Engineer: The target is a tail protein from a viral metagenome: MKNIFSMDGVPGTTFTMTSTNASQALTAASLLSANGNRAIAALITCETNDVKFVFGTTPVSSGLGHVLGIGASIMINNSAGLKSFRFISSTADAHGVLQITPFFEPGR

The starting design is a 64-residue minibinder: SNEEDFKEFMENFFEMLRDLLKSGLSKKQWEKEFKIFMKNHKPDGSEEALKLAEKIFKAVMANQ

In silico complex, binder last:
Amino acid sequence: MKNIFSMDGVPGTTFTMTSTNASQALTAASLLSANGNRAIAALITCETNDVKFVFGTTPVSSGLGHVLGIGASIMINNSAGLKSFRFISSTADAHGVLQITPFFEPGR
Amino acid sequence: SNEEDFKEFMENFFEMLRDLLKSGLSKKQWEKEFKIFMKNHKPDGSEEALKLAEKIFKAVMANQ
Repeated sequence: MKNIFSMDGVPGTTFTMTSTNASQALTAASLLSANGNRAIAALITCETNDVKFVFGTTPVSSGLGHVLGIGASIMINNSAGLKSFRFISSTADAHGVLQITPFFEPGR
Repeated sequence: SNEEDFKEFMENFFEMLRDLLKSGLSKKQWEKEFKIFMKNHKPDGSEEALKLAEKIFKAVMANQ
């Protein structure tokens, strides 16, 4: 089942991650509900400094990656996207902070 | 499983180290990068994995 057109789910606990000069995946444990169910979506907002992100490969600060600007948000609407999401500081040593809220399937 | 979680955490840690070795960053910047990594990924690390990562990081730093 695909949830391409809407964010259907119950919000979980918001957590943060700070970007670095190295590629990072999202913290897997923070994308699990209290019952151990995987998030089906996440809202991600960038603060402090720009961050670059990709799916399924490695981002490069001066190269490959979408720029998520300060104050900008993205929605990742599937579990595979959350697992394959990787991010890095857009500019070396200018680290951004991601505010991340996972969403879980209702009725779990 | 614990084995898969340990492997995944350590792979992410070694990837971070590889990127840092290529970076030309100072020792202070290395320590900052490691602290951020550990803060971000602590929920994924077993006590054993976290202790091992710290031990390896200190050894690499000592050889810089």

How does it sit?

Analyst: The binder's first two helices and adjoining loops cover the target's stretch from Met17 to Ala29. Binder Glu33, Ile36 and Asn40 line the second helix's contact face, while binder Glu15 forms a salt bridge with target Arg86. All structures here, and all verdicts on binding, are computed rather than measured.

Engineer: What is the expected affinity change for Ile36Arg in the binder?

Analyst: A large decrease. Ile36 packs against target Thr18 and Thr20, whereas the arginine design has no reliable pose. A long, charged side chain probably suits that threonine surface poorly.

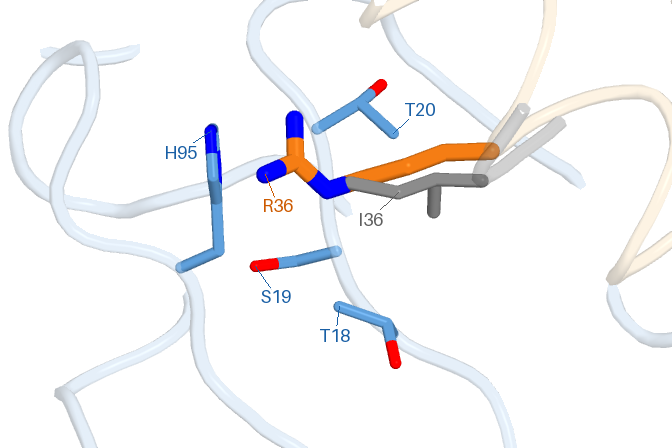
Ile36Arg near target Thr18, Thr20 and His95, with the old side chain gray, the new one orange and target residues blue. These views use one predicted model apiece and draw its polar contacts as dashes; the text follows the consensus of the predictions, so the two can differ.

Engineer: Could Glu33Ser with His41Asn give a tighter hold?

Analyst: No, a much looser one is predicted. Ser33 still touches target Thr20 but loses glutamate's hydrogen bonds to Asn21 and His95. Asn41 gives up histidine's hydrogen bond to target Gln24. Both replacements may be too short.

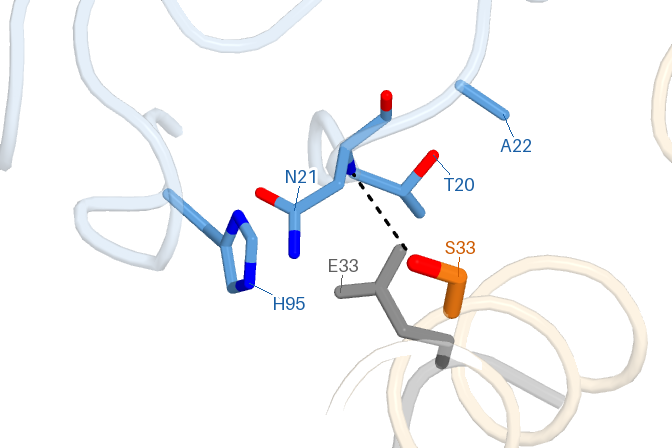
Glu33Ser near target Thr20, Asn21 and His95.

Engineer: Up, down or flat: binding after Asp19Glu and Leu25Tyr?

Analyst: Up, by prediction, making this the baseline. Tyr25 packs on target Asn21 as leucine does and adds a hydrogen bond. Glu19 stays against target Ala22 but loses the bond to Ser23's backbone. Tyrosine is the plausible contributor, though the pair doesn't isolate it.

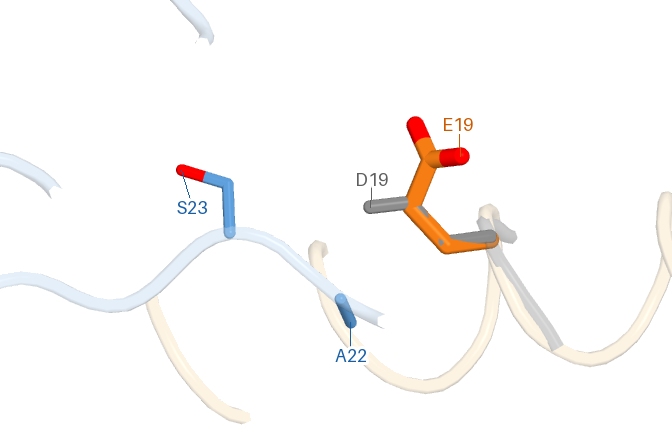
Asp19Glu near target Ala22 and Ser23.

Engineer: Could Met16Phe with Asn40Phe cost the binder some grip?

Analyst: Yes, the predicted grip loosens greatly, with no dependable pose. Met16 only grazes target Ala22, but Asn40 hydrogen-bonds to target Gln24 and the Thr18 backbone. Phenylalanine's ring cannot make those bonds, which may explain the loss.

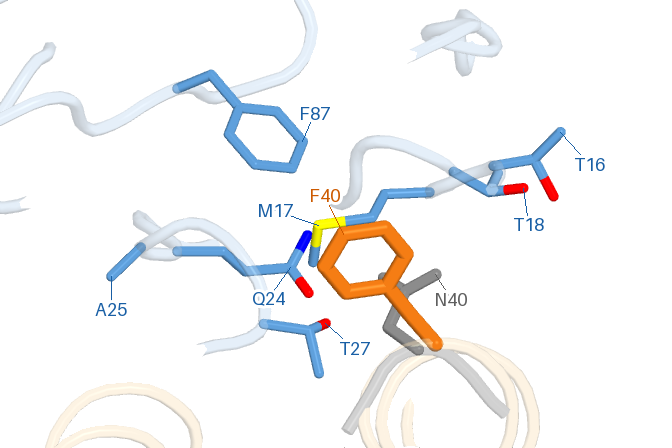
Asn40Phe near target Met17, Thr18 and Gln24.

Engineer: How should affinity change with Tyr25Phe and Ile36Phe?

Analyst: A steep decrease is expected. Phe25 keeps its packing on target Asn21 but lacks the hydroxyl for the hydrogen bond. Phe36 retains the target threonines and reaches His95. Either the missing hydroxyl or the added bulk could be responsible.

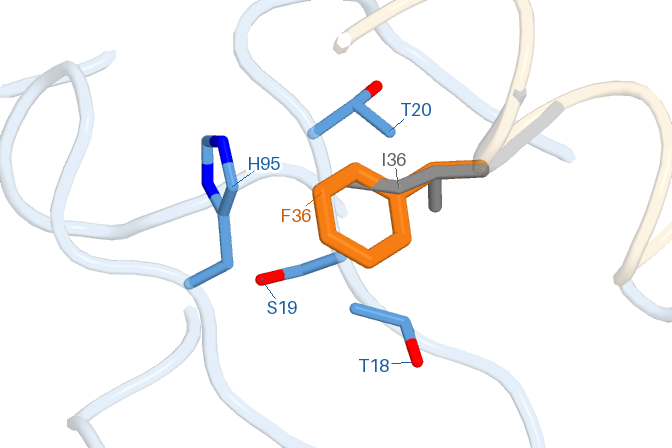
Ile36Phe near target Thr18, Thr20 and His95.

Engineer: Could Lys32Glu and Phe37Leu tighten the hold?

Analyst: No, the modelled hold is far looser and the pose uncertain. Lys32 and Phe37 merely brush target His95 and Gln24, respectively, so contacts explain little. Phe37 might support the binder's own fold.

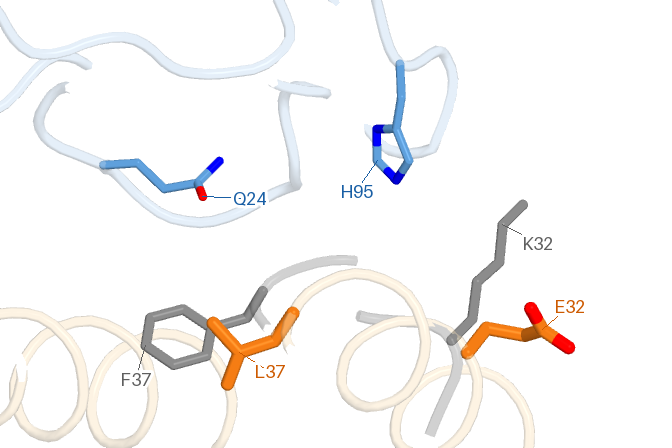
Lys32Glu and Phe37Leu with target Gln24 and His95.

Engineer: Which way does binding go after Tyr25Leu and Ile36Val?

Analyst: Sharply down, by prediction. Leu25 packs on target Asn21 without tyrosine's hydrogen bond. Val36 still touches target Thr18 and Thr20, though perhaps less snugly. Leucine is also in the starting design, so the size of the drop casts suspicion on valine.

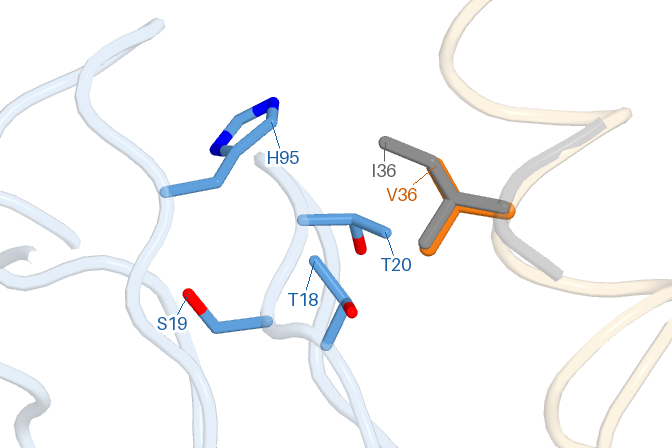
Ile36Val near target Thr18, Thr20 and His95.

Engineer: Could Glu15Asp with Asp44Glu weaken the grip?

Analyst: Yes, the computed grip loosens considerably. Asp15 forms a salt bridge with target Arg86, which Glu15 only skims in this baseline. However, Glu44 loses aspartate's hydrogen bonds to the backbone of target Ala28 and Ala29, and binder Pro43 leaves target Thr27. The longer side chain probably unseats this loop.

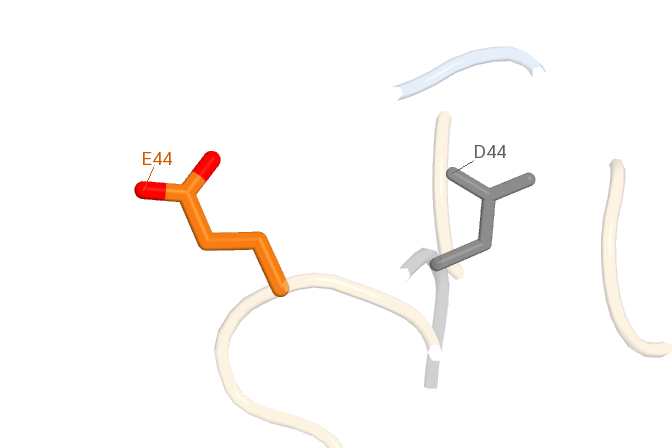
Close-up of the binder's Asp44Glu substitution.

Engineer: What affinity change is expected from Asn12Gln and Met16Phe?

Analyst: An increase, and both carry forward. Gln12, like asparagine, hardly meets the target. Phe16 packs against target Thr20, Ala22 and Gln24, apparently filling space methionine leaves open. Binder Tyr25 gains packing on target Ala92, although it and Glu33 each lose a hydrogen bond to target Asn21. Since Phe16 is tolerated here, Asn40Phe looks like the culprit in the earlier pairing.

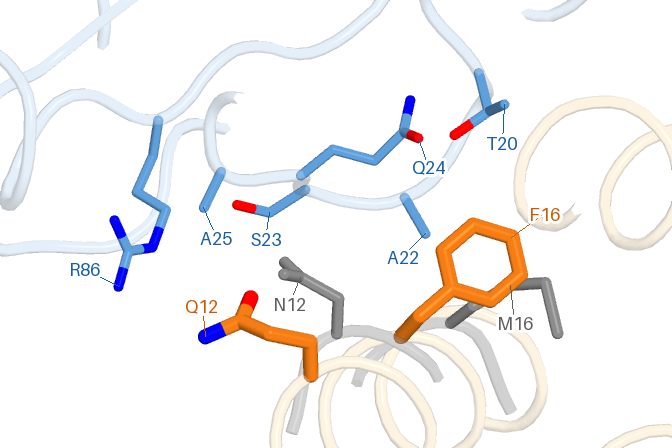
Met16Phe and Asn12Gln near target Thr20, Ala22, Gln24 and Arg86.

Engineer: Could Glu33Asp with Phe37Asp strengthen the hold?

Analyst: No, a far weaker hold is predicted, without a trustworthy pose. Glu33 engages target Thr20, Asn21 and His95, while Phe37 scarcely touches the target. Replacing that aromatic ring with a charge could disturb the binder's core, but the effects aren't separated here.

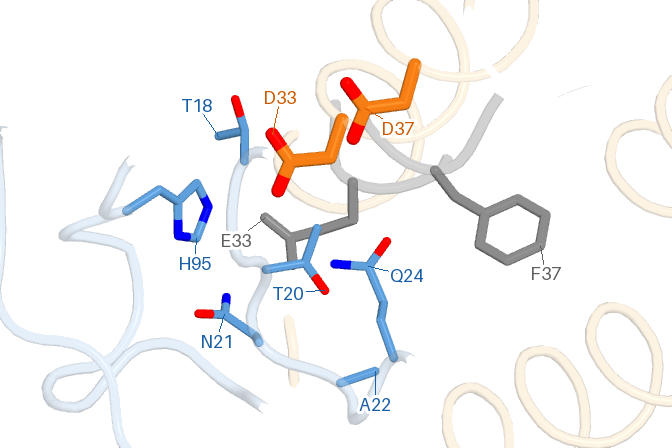
Glu33Asp and Phe37Asp near target Thr20, Asn21, Gln24 and His95.

Engineer: Does binding rise, fall or stay flat after Glu19Ile and Glu33Gln?

Analyst: Predicted binding falls a long way, and no convincing pose emerges. Glu19 rests on target Ala22, and Glu33 hydrogen-bonds to target His95 and the Asn21 backbone. Both substitutions remove a negative charge, and branched isoleucine may also fit poorly beside Ala22.

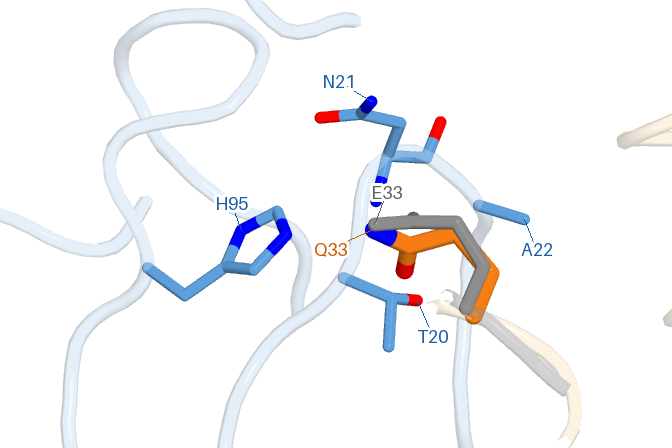
Glu33Gln near target Thr20, Asn21 and His95.

Engineer: Could Ile36His and Asn40Gln cost some grip?

Analyst: Yes, a great deal in the prediction, which leaves the pose unsettled. Histidine puts a polar ring where isoleucine meets the target threonines. Glutamine keeps asparagine's amide but extends it, possibly overshooting target Gln24 and the Thr18 backbone.

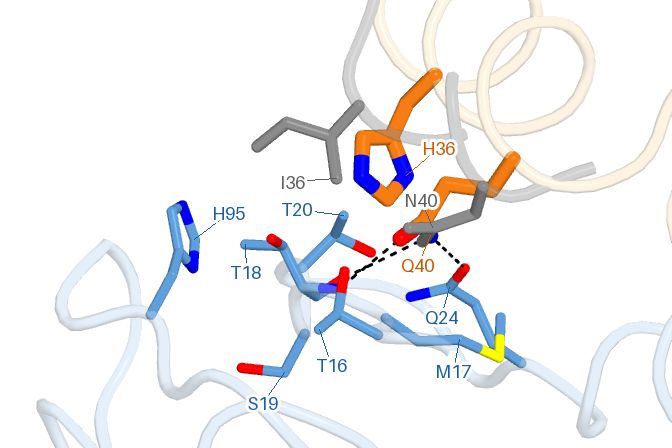
Asn40Gln and Ile36His near target Thr18, Thr20 and Gln24.

Engineer: What is the expected affinity change for Glu33Gln with Pro43Asn?

Analyst: None to speak of, so the baseline stays. Gln33 keeps the contacts with target Thr20 and Asn21, losing both the His95 bond and the like-charge encounter with Asp93. Asn43 lacks proline's contact with target Thr27, while binder Glu8 and Gln12 gain contacts nearby. Glutamine's tolerance here points to Glu19Ile as the earlier problem.

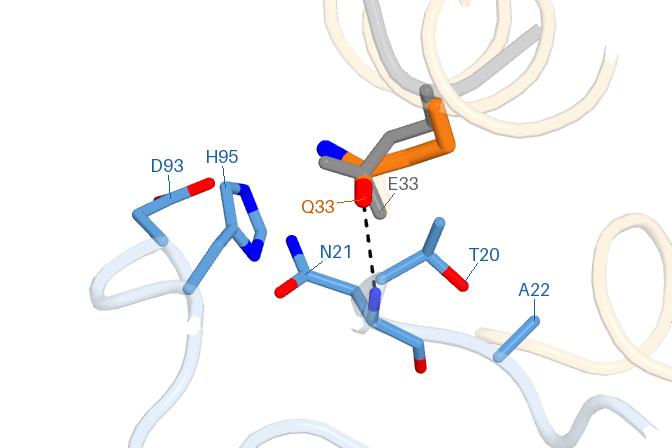
Glu33Gln near target Thr20, Asn21, Asp93 and His95.

Engineer: Could Gln12Asn and Pro43Tyr give a tighter hold?

Analyst: No, the predicted hold is looser. Asn12 gains hydrogen bonds to target Arg86 and the Ala25 backbone. But Tyr43 trades proline's packing on target Thr27 for a glancing touch on Ala29, and binder Tyr25 leaves target Ala92. The bulky ring may shift the loop enough to outweigh the new bonds.

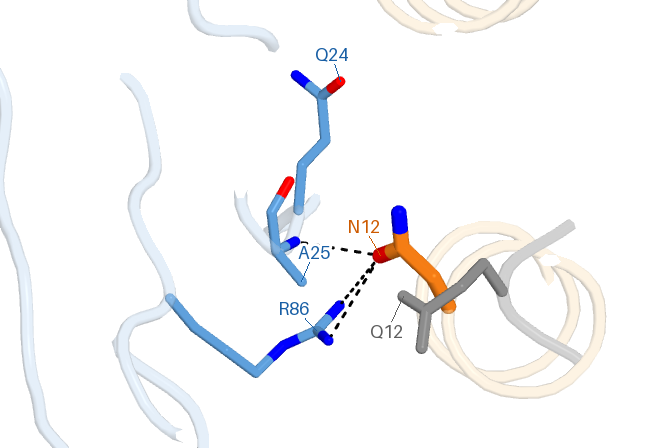
Gln12Asn near target Gln24, Ala25 and Arg86.

Engineer: Up, down or flat after Glu33Leu and Asn40Gln?

Analyst: Far down, as modelled, with no credible pose. Leucine cannot reproduce glutamate's hydrogen bond to the target's Asn21 backbone, and glutamine again lengthens the amide facing target Thr18 and Gln24. Either could be enough.

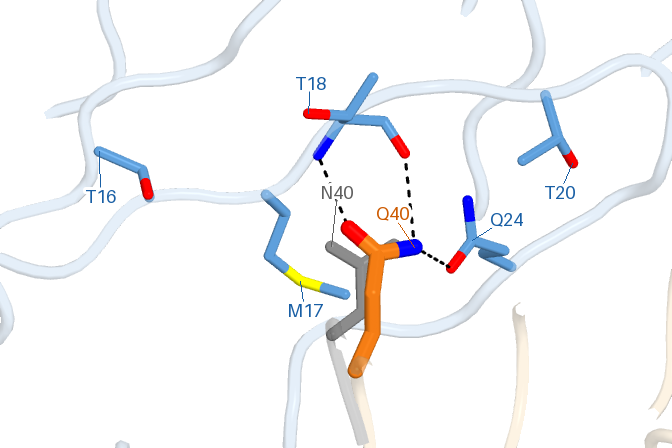
Asn40Gln near target Met17, Thr18 and Gln24.

Engineer: Could Glu33Asp alone loosen the grip?

Analyst: No, the predicted grip tightens, and this becomes the baseline. Asp33 keeps the packing on target Thr20 and Asn21 and the bond to Asn21's backbone. It loses the His95 bond but no longer sits close to the target's negative Asp93, plausibly easing repulsion. Binder Gln12 also gains hydrogen bonds to the backbone of target Leu26 and Ala28, though binder His41 loses its bond to target Gln24. This implicates Phe37Asp in the earlier pairing.

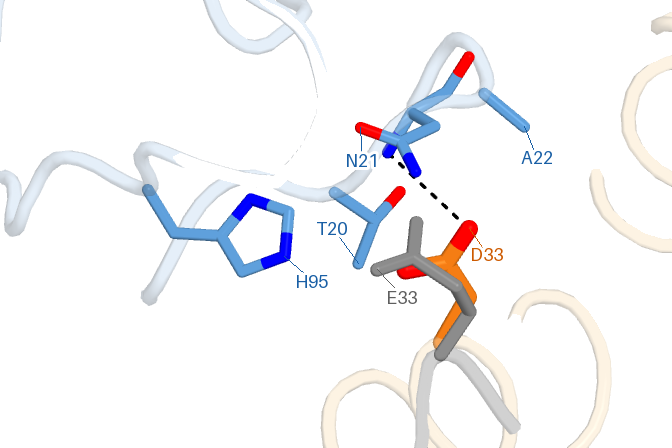
Glu33Asp near target Thr20, Asn21 and His95.

Engineer: Which design is best overall?

Analyst: This one, carrying Asn12Gln, Met16Phe, Asp19Glu, Leu25Tyr and Glu33Asp. It is predicted to bind far better than the start, with a confidently modelled interface: SNEEDFKEFMEQFFEFLRELLKSGYSKKQWEKDFKIFMKNHKPDGSEEALKLAEKIFKAVMANQ

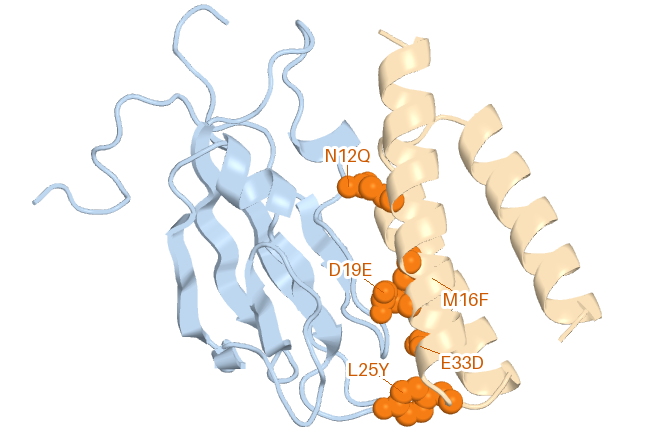
The final complex, with the target pale blue, the binder pale orange and side chains that differ from the start as orange spheres.

Engineer: What does this target want from a binder?

Analyst: The predictions favor closely fitted side chains around the target's Thr18 to Gln24 stretch. On the binder, that means aromatic Phe16 against target Thr20, Ala22 and Gln24, and Tyr25 against Asn21 and Ala92. Binder position 33 suits a short acid that bonds to target Asn21's backbone while staying clear of Asp93. Hydrophobic Ile36 covers the target threonines, and Asn40 places a compact amide by target Thr18 and Gln24.

At the edges, the favored design has binder Gln12 bonding to the target backbone, Glu8 and Glu15 pairing with target Arg38 and Arg86, and short Asp44 beside target Ala29 and Ser30.

The predictions argue against arginine at binder position 36. More tentatively, since the evidence comes from paired substitutions, they disfavor other replacements there, larger residues at 40, 43 or 44, isoleucine at 19, and removing Phe37 despite its slight contact with the target.